The target is an IraD/Gp25-like domain-containing protein from Gammaproteobacteria.

Target sequence: MAAGMNESNGAMITGLAELKQRIQRCLRTRKGTLPLRPLFGSNLPELIDAKMTPGFDVDVYAEVAATLAEPANEFRDEFTLHRSYLEIDGHNTVITLEGEYLISGEPVTLEGVRPWA

Starting minibinder sequence: SRRGIEKFVETLAEVVVLMVERGKFDEEIFVRVVEYMINALKELRAIGLSEKFREKLKKFLEQFKEALKKLKPGSESEKALKKGIEEIEKALAQ

Predicted starting complex, target first:
Amino acid sequence: MAAGMNESNGAMITGLAELKQRIQRCLRTRKGTLPLRPLFGSNLPELIDAKMTPGFDVDVYAEVAATLAEPANEFRDEFTLHRSYLEIDGHNTVITLEGEYLISGEPVTLEGVRPWA
Amino acid sequence: SRRGIEKFVETLAEVVVLMVERGKFDEEIFVRVVEYMINALKELRAIGLSEKFREKLKKFLEQFKEALKKLKPGSESEKALKKGIEEIEKALAQ
């Protein structure tokens, strides 16, 4: 646990919290709605009406993967996605992202990502 | 970085296989995932592939060929997956 007690670990925790919020904002933003950044965002807002269909969890995983791979979203140098998990609980839909924080090289889990407010 | 791009290709390829295995998927999303994988592979080819990643890519190639058999002939999904297979073959040939 020695690595968890230095100043760089504190900066990493803050960086991960900021990354999570930036990813969440990106996923909530419908592509084409920012005139100066027309490719910024995701197609997740368009998927909400399909959440009771078979394969929704896979379609969400696929769209999250595509969104994080999109250069215009600017995550490719900060985070690589390994897996996305979806939890549907009535009105609450939460995503957990497993991957690597590239700035530190550490495997990380970003929990509590809510792409549909 | 090469390691980050290799991981993106791996994840996108895993998603492609999973979508076909589930049997129902959004075709527009499928095509976009394959296209992002192809573009990342092209970037990776310019940098060079690690030996460990080459082995993973060989496995994905086999999985993609099997997945192709399950897609509707003439569909945009089939066309996209064929392009993905071709790009993987180019990467493995260099």

All structures and outcomes here are computed predictions, untested by experiment.

## Round 1

Q: What does p.Gly4Glu/p.Arg32Lys do to the starting binder, the first template?

A: Predicted affinity decreases sharply, and no reliable pose emerges. In the template, Gly4 of helix 1 grazes target Thr80, and Arg32 of helix 2 forms a salt bridge with target Glu63. Glutamate may crowd the first site, or lysine may suit the second less well.

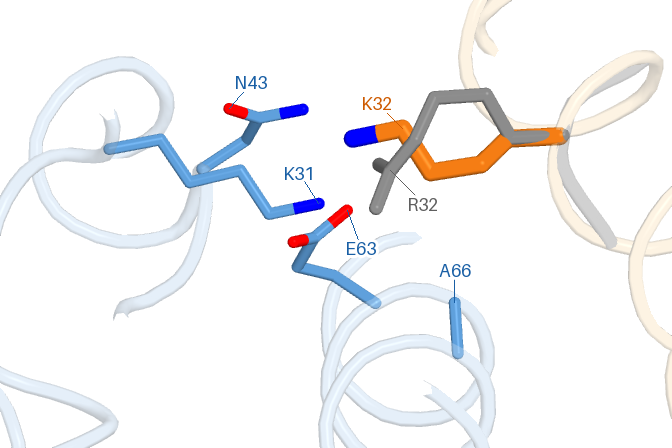
Substitution p.Arg32Lys, overlaid on the template's pose near target Lys31 and Glu63, with the old side chain gray, the new one orange and target residues blue. These views use one predicted model apiece and draw its polar contacts as dashes; the description keeps to bonds found in a majority of the models.

## Round 2

Q: How does p.Thr11Asn/p.Ile29Leu, one substitution in each of those helices, compare?

A: It scores above the template and replaces it. Asn11 keeps threonine's hydrogen bond to the target's Leu81 backbone and adds bonds to Tyr61 and the His82 backbone. Leu29 stays against target Ala62 and Glu63 but trades Leu47 for Asp59. Elsewhere, binder Lys7 gains a salt bridge to target Glu100, while binder Asp26 and Val33 lose contacts. Either substitution could account for the gain.

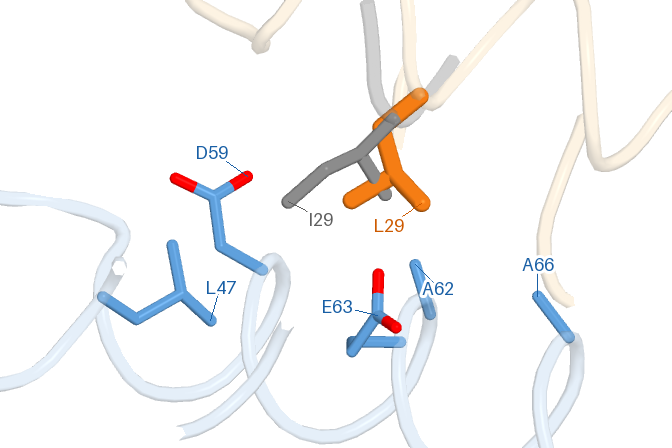
Substitution p.Ile29Leu beside target Leu47, Asp59, Ala62 and Glu63.

## Round 3

Q: What follows from p.Asn11Asp/p.Glu14Met in helix 1?

A: The pair is predicted to weaken binding greatly. Asp11 still rests on target Leu81 but loses the hydrogen bonds, plausibly because its charged side chain cannot donate one. Binder Glu14 only brushed target Tyr61 and His82, and Met14 makes no lasting contact.

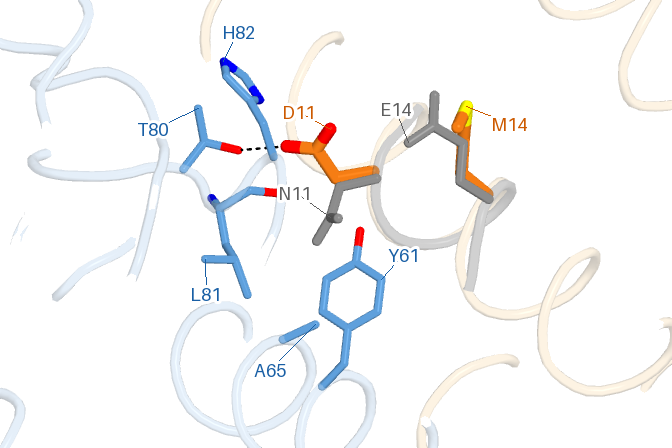
Substitutions p.Asn11Asp/p.Glu14Met near target Tyr61, Leu81 and His82.

## Round 4

Q: Is p.Lys7Arg/p.Asn11Arg, also in helix 1, expected to help or hurt?

A: It is expected to hurt badly, and the binder's placement becomes uncertain. The template's Lys7 lies on target Thr80 and pairs with Glu100. Arginine preserves that charge, but at position 11 it may be too long for asparagine's place beside the target backbone.

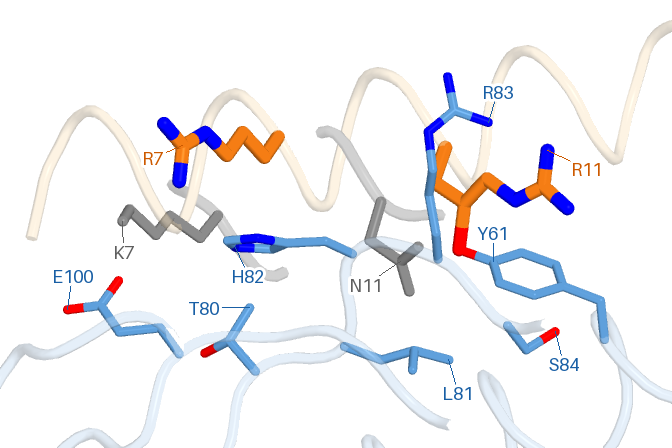
Substitutions p.Lys7Arg/p.Asn11Arg with target Tyr61, Thr80, Leu81 and Glu100.

## Round 5

Q: How does the binder fare with p.Asn11Ser/p.Met19Lys/p.Tyr36Gln?

A: It scores far below the template, without a dependable pose. Besides changing Asn11, this puts a charge where binder Met19 touched target Ala62. It also removes the helix 2 tyrosine that covered target Ala66 and Ala69 and hydrogen-bonded to Glu70. Those alanines probably prefer nonpolar cover.

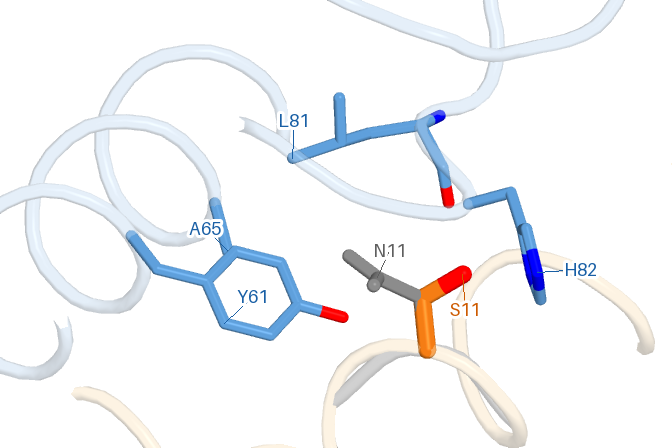
Substitution p.Asn11Ser, overlaid on the template's pose near target Tyr61, Leu81 and His82.

## Round 6

Q: What about p.Asn11Ser/p.Arg32Asn/p.Glu43Gln?

A: Predicted affinity falls steeply. Ser11 touches target His82 without asparagine's hydrogen bonds. On helix 2, the neutral amides give up the salt bridges from Arg32 to target Glu63 and from Glu43 to target Arg76. Binder Arg3 and Lys7 also lose their pairing with target Glu100, so the cost may be spread widely.

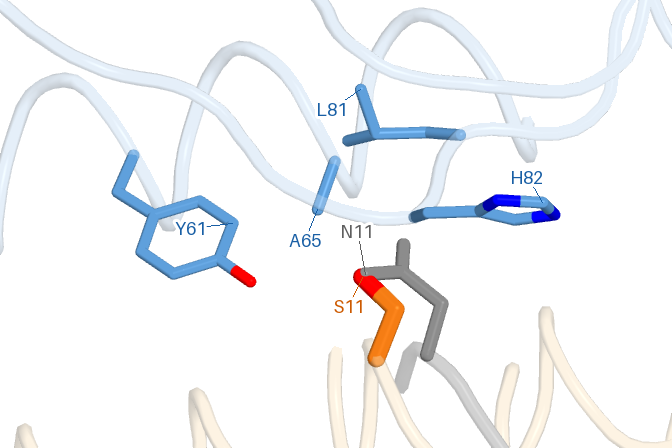
Substitution p.Asn11Ser among target Tyr61, Ala65, Leu81 and His82.

## Round 7

Q: Where does p.Arg3Val/p.Phe8Lys/p.Leu29Arg score?

A: Far below the template. Val3 cannot keep the salt bridge to target Glu100. Binder Phe8 lay against target Leu68, Ala69, Arg76 and Thr80, of which Lys8 retains only Thr80. Arg29 gains a salt bridge to target Glu63, apparently too little compensation, and binder Asn11 loses its bond to the target's Leu81 backbone.

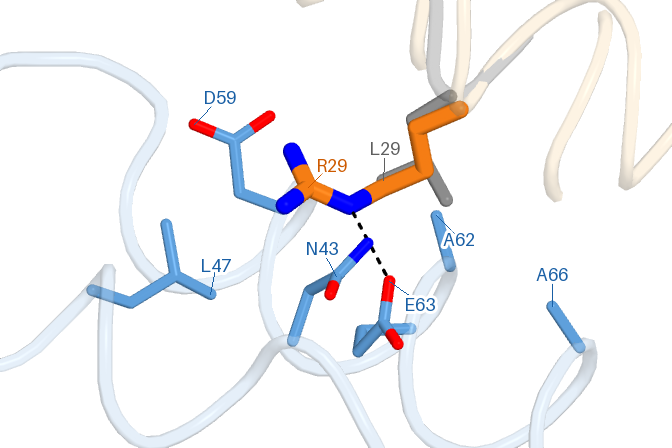
Substitution p.Leu29Arg near target Asp59, Ala62 and Glu63.

## Round 8

Q: What is the effect of p.Arg22Phe/p.Glu43Lys, in helices 1 and 2?

A: Predicted affinity decreases, and the binder shifts. Arg22 paired with target Asp57, whereas Phe22 settles on target Pro54 and Gly55. Lys43 puts a positive charge beside target Arg76, likely turning attraction into repulsion. The salt bridges to target Glu100 also disappear.

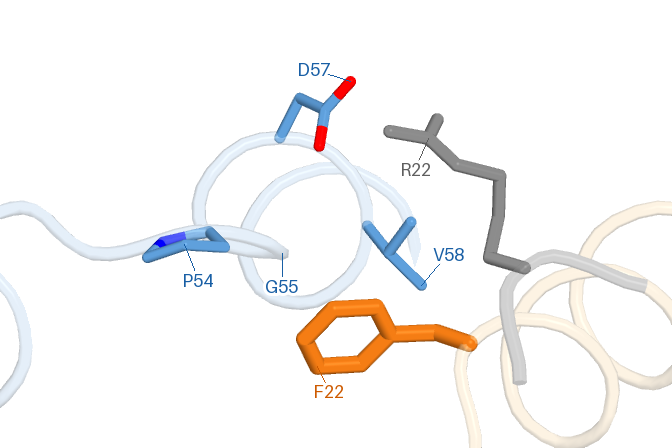
Substitution p.Arg22Phe with target Pro54, Gly55, Asp57 and Val58.

## Round 9

Q: How does p.Leu18Phe/p.Met19Gln/p.Leu29Val turn out?

A: It is predicted to weaken binding severely, leaving no trustworthy pose. The template's residues here cover target Val58, Tyr61 and Ala62 from both helices. A bulkier ring, a polar amide and a shorter branch could each disturb that fit.

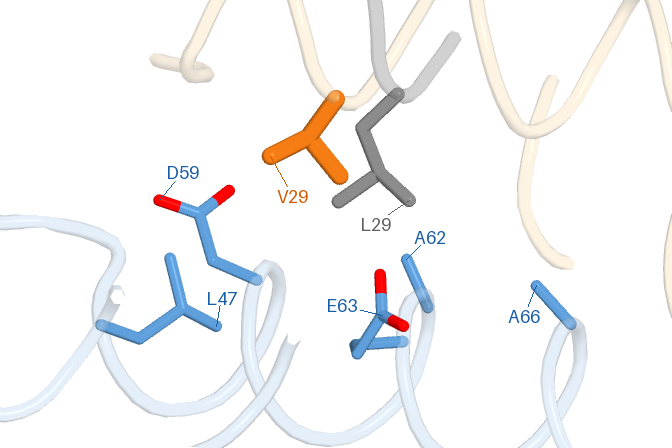
Substitution p.Leu29Val near target Asp59, Ala62 and Glu63.

## Round 10

Q: What happens with p.Gly4Pro/p.Leu18Asn in helix 1?

A: The variant scores far below the template and cannot be placed with confidence. Proline may distort the helix near target Thr80, while Asn18 puts a polar group where leucine covered target Val58 and Tyr61.

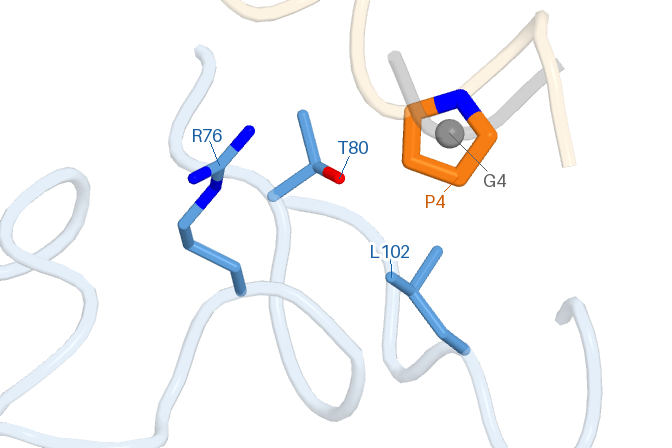
Substitution p.Gly4Pro with target Arg76, Thr80 and Leu102.

## Round 11

Q: Does p.Leu29Phe/p.Tyr36Phe in helix 2 change predicted affinity?

A: Yes, it decreases greatly, and the pose is unresolved. Phe29 may be too large for leucine's place against target Ala62 and Glu63. Phe36 keeps a ring but lacks the hydroxyl that bonded to target Glu70.

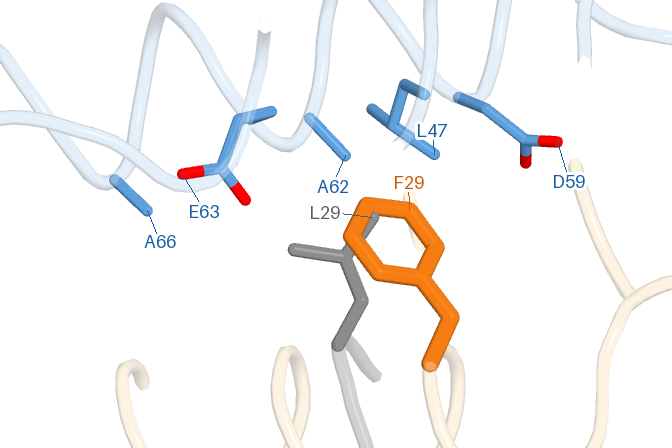
Substitution p.Leu29Phe beside target Asp59, Ala62 and Glu63.

## Round 12

Q: What does p.Phe8Leu/p.Val9Ala/p.Arg22Gln in helix 1 bring?

A: It is predicted to strengthen binding and becomes the template. Leu8 keeps target Ala69 and Arg76 from phenylalanine's broader footprint. Gln22 stays on target Val58 without the salt bridge to Asp57, and binder position 9 has no persistent contact before or after. These contacts do not explain the gain.

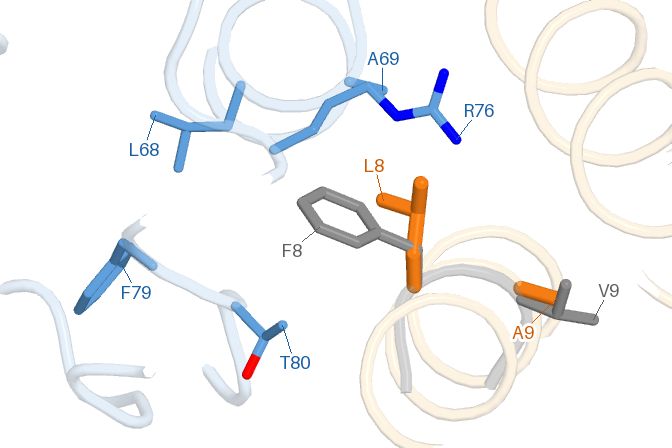
Substitutions p.Phe8Leu/p.Val9Ala with target Leu68, Ala69, Arg76 and Thr80.

## Round 13

Q: How does p.Asn11Thr/p.Glu35Asn compare with this template?

A: Predicted affinity increases, and both substitutions carry forward. The restored Thr11 keeps the hydrogen bond to the target's Leu81 backbone and leans on Tyr61 instead of bonding to it. Position 35, on helix 2, has no stable target contact in either form. Since both change together, threonine cannot take sole credit.

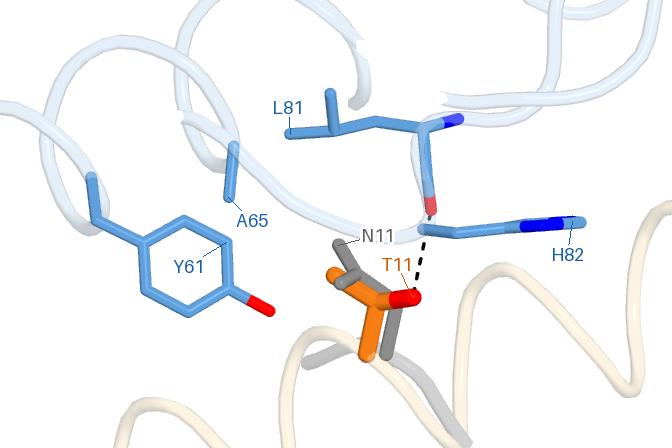
Substitution p.Asn11Thr near target Tyr61, Leu81 and His82.

## Round 14

Q: What results from p.Thr11Ile/p.Leu18Phe in helix 1?

A: The pair is expected to hurt. Ile11 contacts target Leu81 and His82 but has no hydroxyl for the backbone hydrogen bond, a plausible cause. Phe18 meets target Tyr61 as leucine did, and binder Lys7 gains a salt bridge to target Glu100 without rescuing the variant.

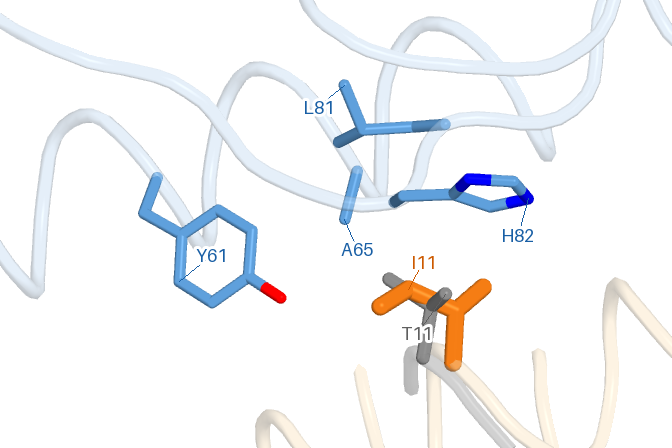
Substitution p.Thr11Ile beside target Tyr61, Leu81 and His82.

## Round 15

Q: And p.Thr11Val/p.Arg32Glu/p.Glu43Phe?

A: Predicted affinity drops sharply, with no convincing pose. Val11 mimics threonine's shape without its hydroxyl. Glu32 would face its former partner, target Glu63, with the same charge, and Phe43 cannot form a salt bridge with target Arg76. Any of these could contribute.

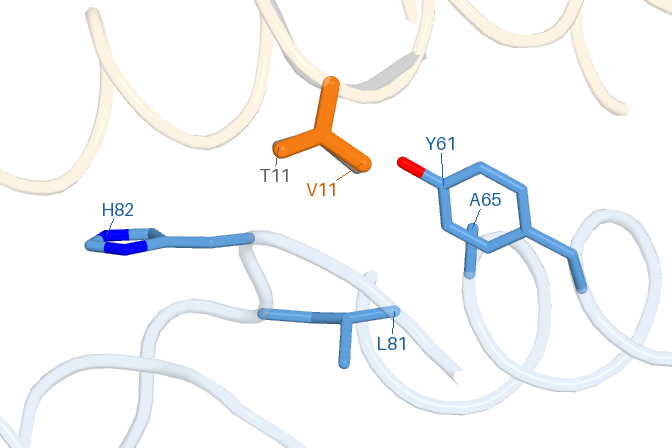
Substitution p.Thr11Val, overlaid on the template's pose near target Tyr61 and Leu81.

## Round 16

Q: Where does p.Leu8Tyr/p.Leu12Ile in helix 1 land?

A: It scores far below the template. Leu8 touched target Ala69, whereas Tyr8 spreads further and hydrogen-bonds to the target backbone at Leu68 and Phe79. However, Leu12 covered target Ala65 and Ala69, and Ile12 only skims Ala69. That lost packing may outweigh the new bonds, or tyrosine may itself fit poorly.

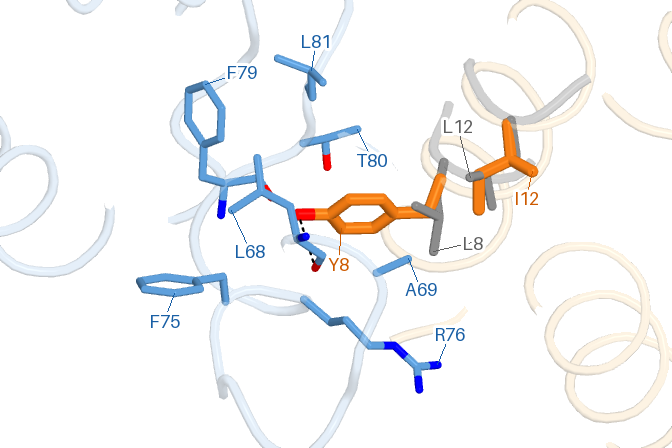
Substitutions p.Leu8Tyr/p.Leu12Ile with target Leu68, Ala69, Arg76 and Phe79.

## What the target wants

The best design comes from round 13 and scores far above the start, with a confidently predicted interface. It carries p.Phe8Leu/p.Val9Ala/p.Arg22Gln/p.Ile29Leu/p.Glu35Asn.

Final sequence: SRRGIEKLAETLAEVVVLMVEQGKFDEELFVRVVNYMINALKELRAIGLSEKFREKLKKFLEQFKEALKKLKPGSESEKALKKGIEEIEKALAQ

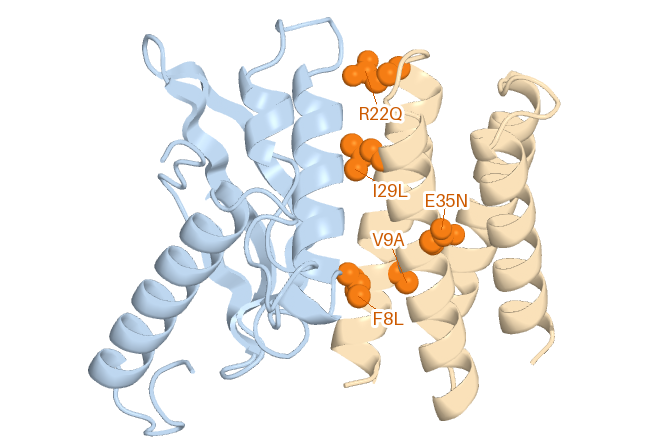
The final complex, with the target pale blue, the binder pale orange and side chains that differ from the start as orange spheres.

The predictions favor medium-sized nonpolar side chains over the target's alanine-rich helix. Binder Leu8, Leu12, Val15, Leu18, Met19 and Leu29 together cover target Tyr61, Ala62, Ala65 and Ala69, while binder Tyr36 adds a ring over target Ala66 and a hydrogen bond to Glu70. At binder position 11, they favor threonine or asparagine, small residues that hydrogen-bond to the target's Leu81 backbone.

Around this core, they favor complementary charges: binder Arg3, Arg32 and Glu43 opposite target Glu100, Glu63 and Arg76, respectively. The salt bridge to target Asp57 appears dispensable.

The predictions disfavor designs that lose the backbone bond at position 11, reverse those charges, put polar groups in the core, or add rings at binder positions 18 and 29. Every round combines substitutions, so these preferences remain inferences.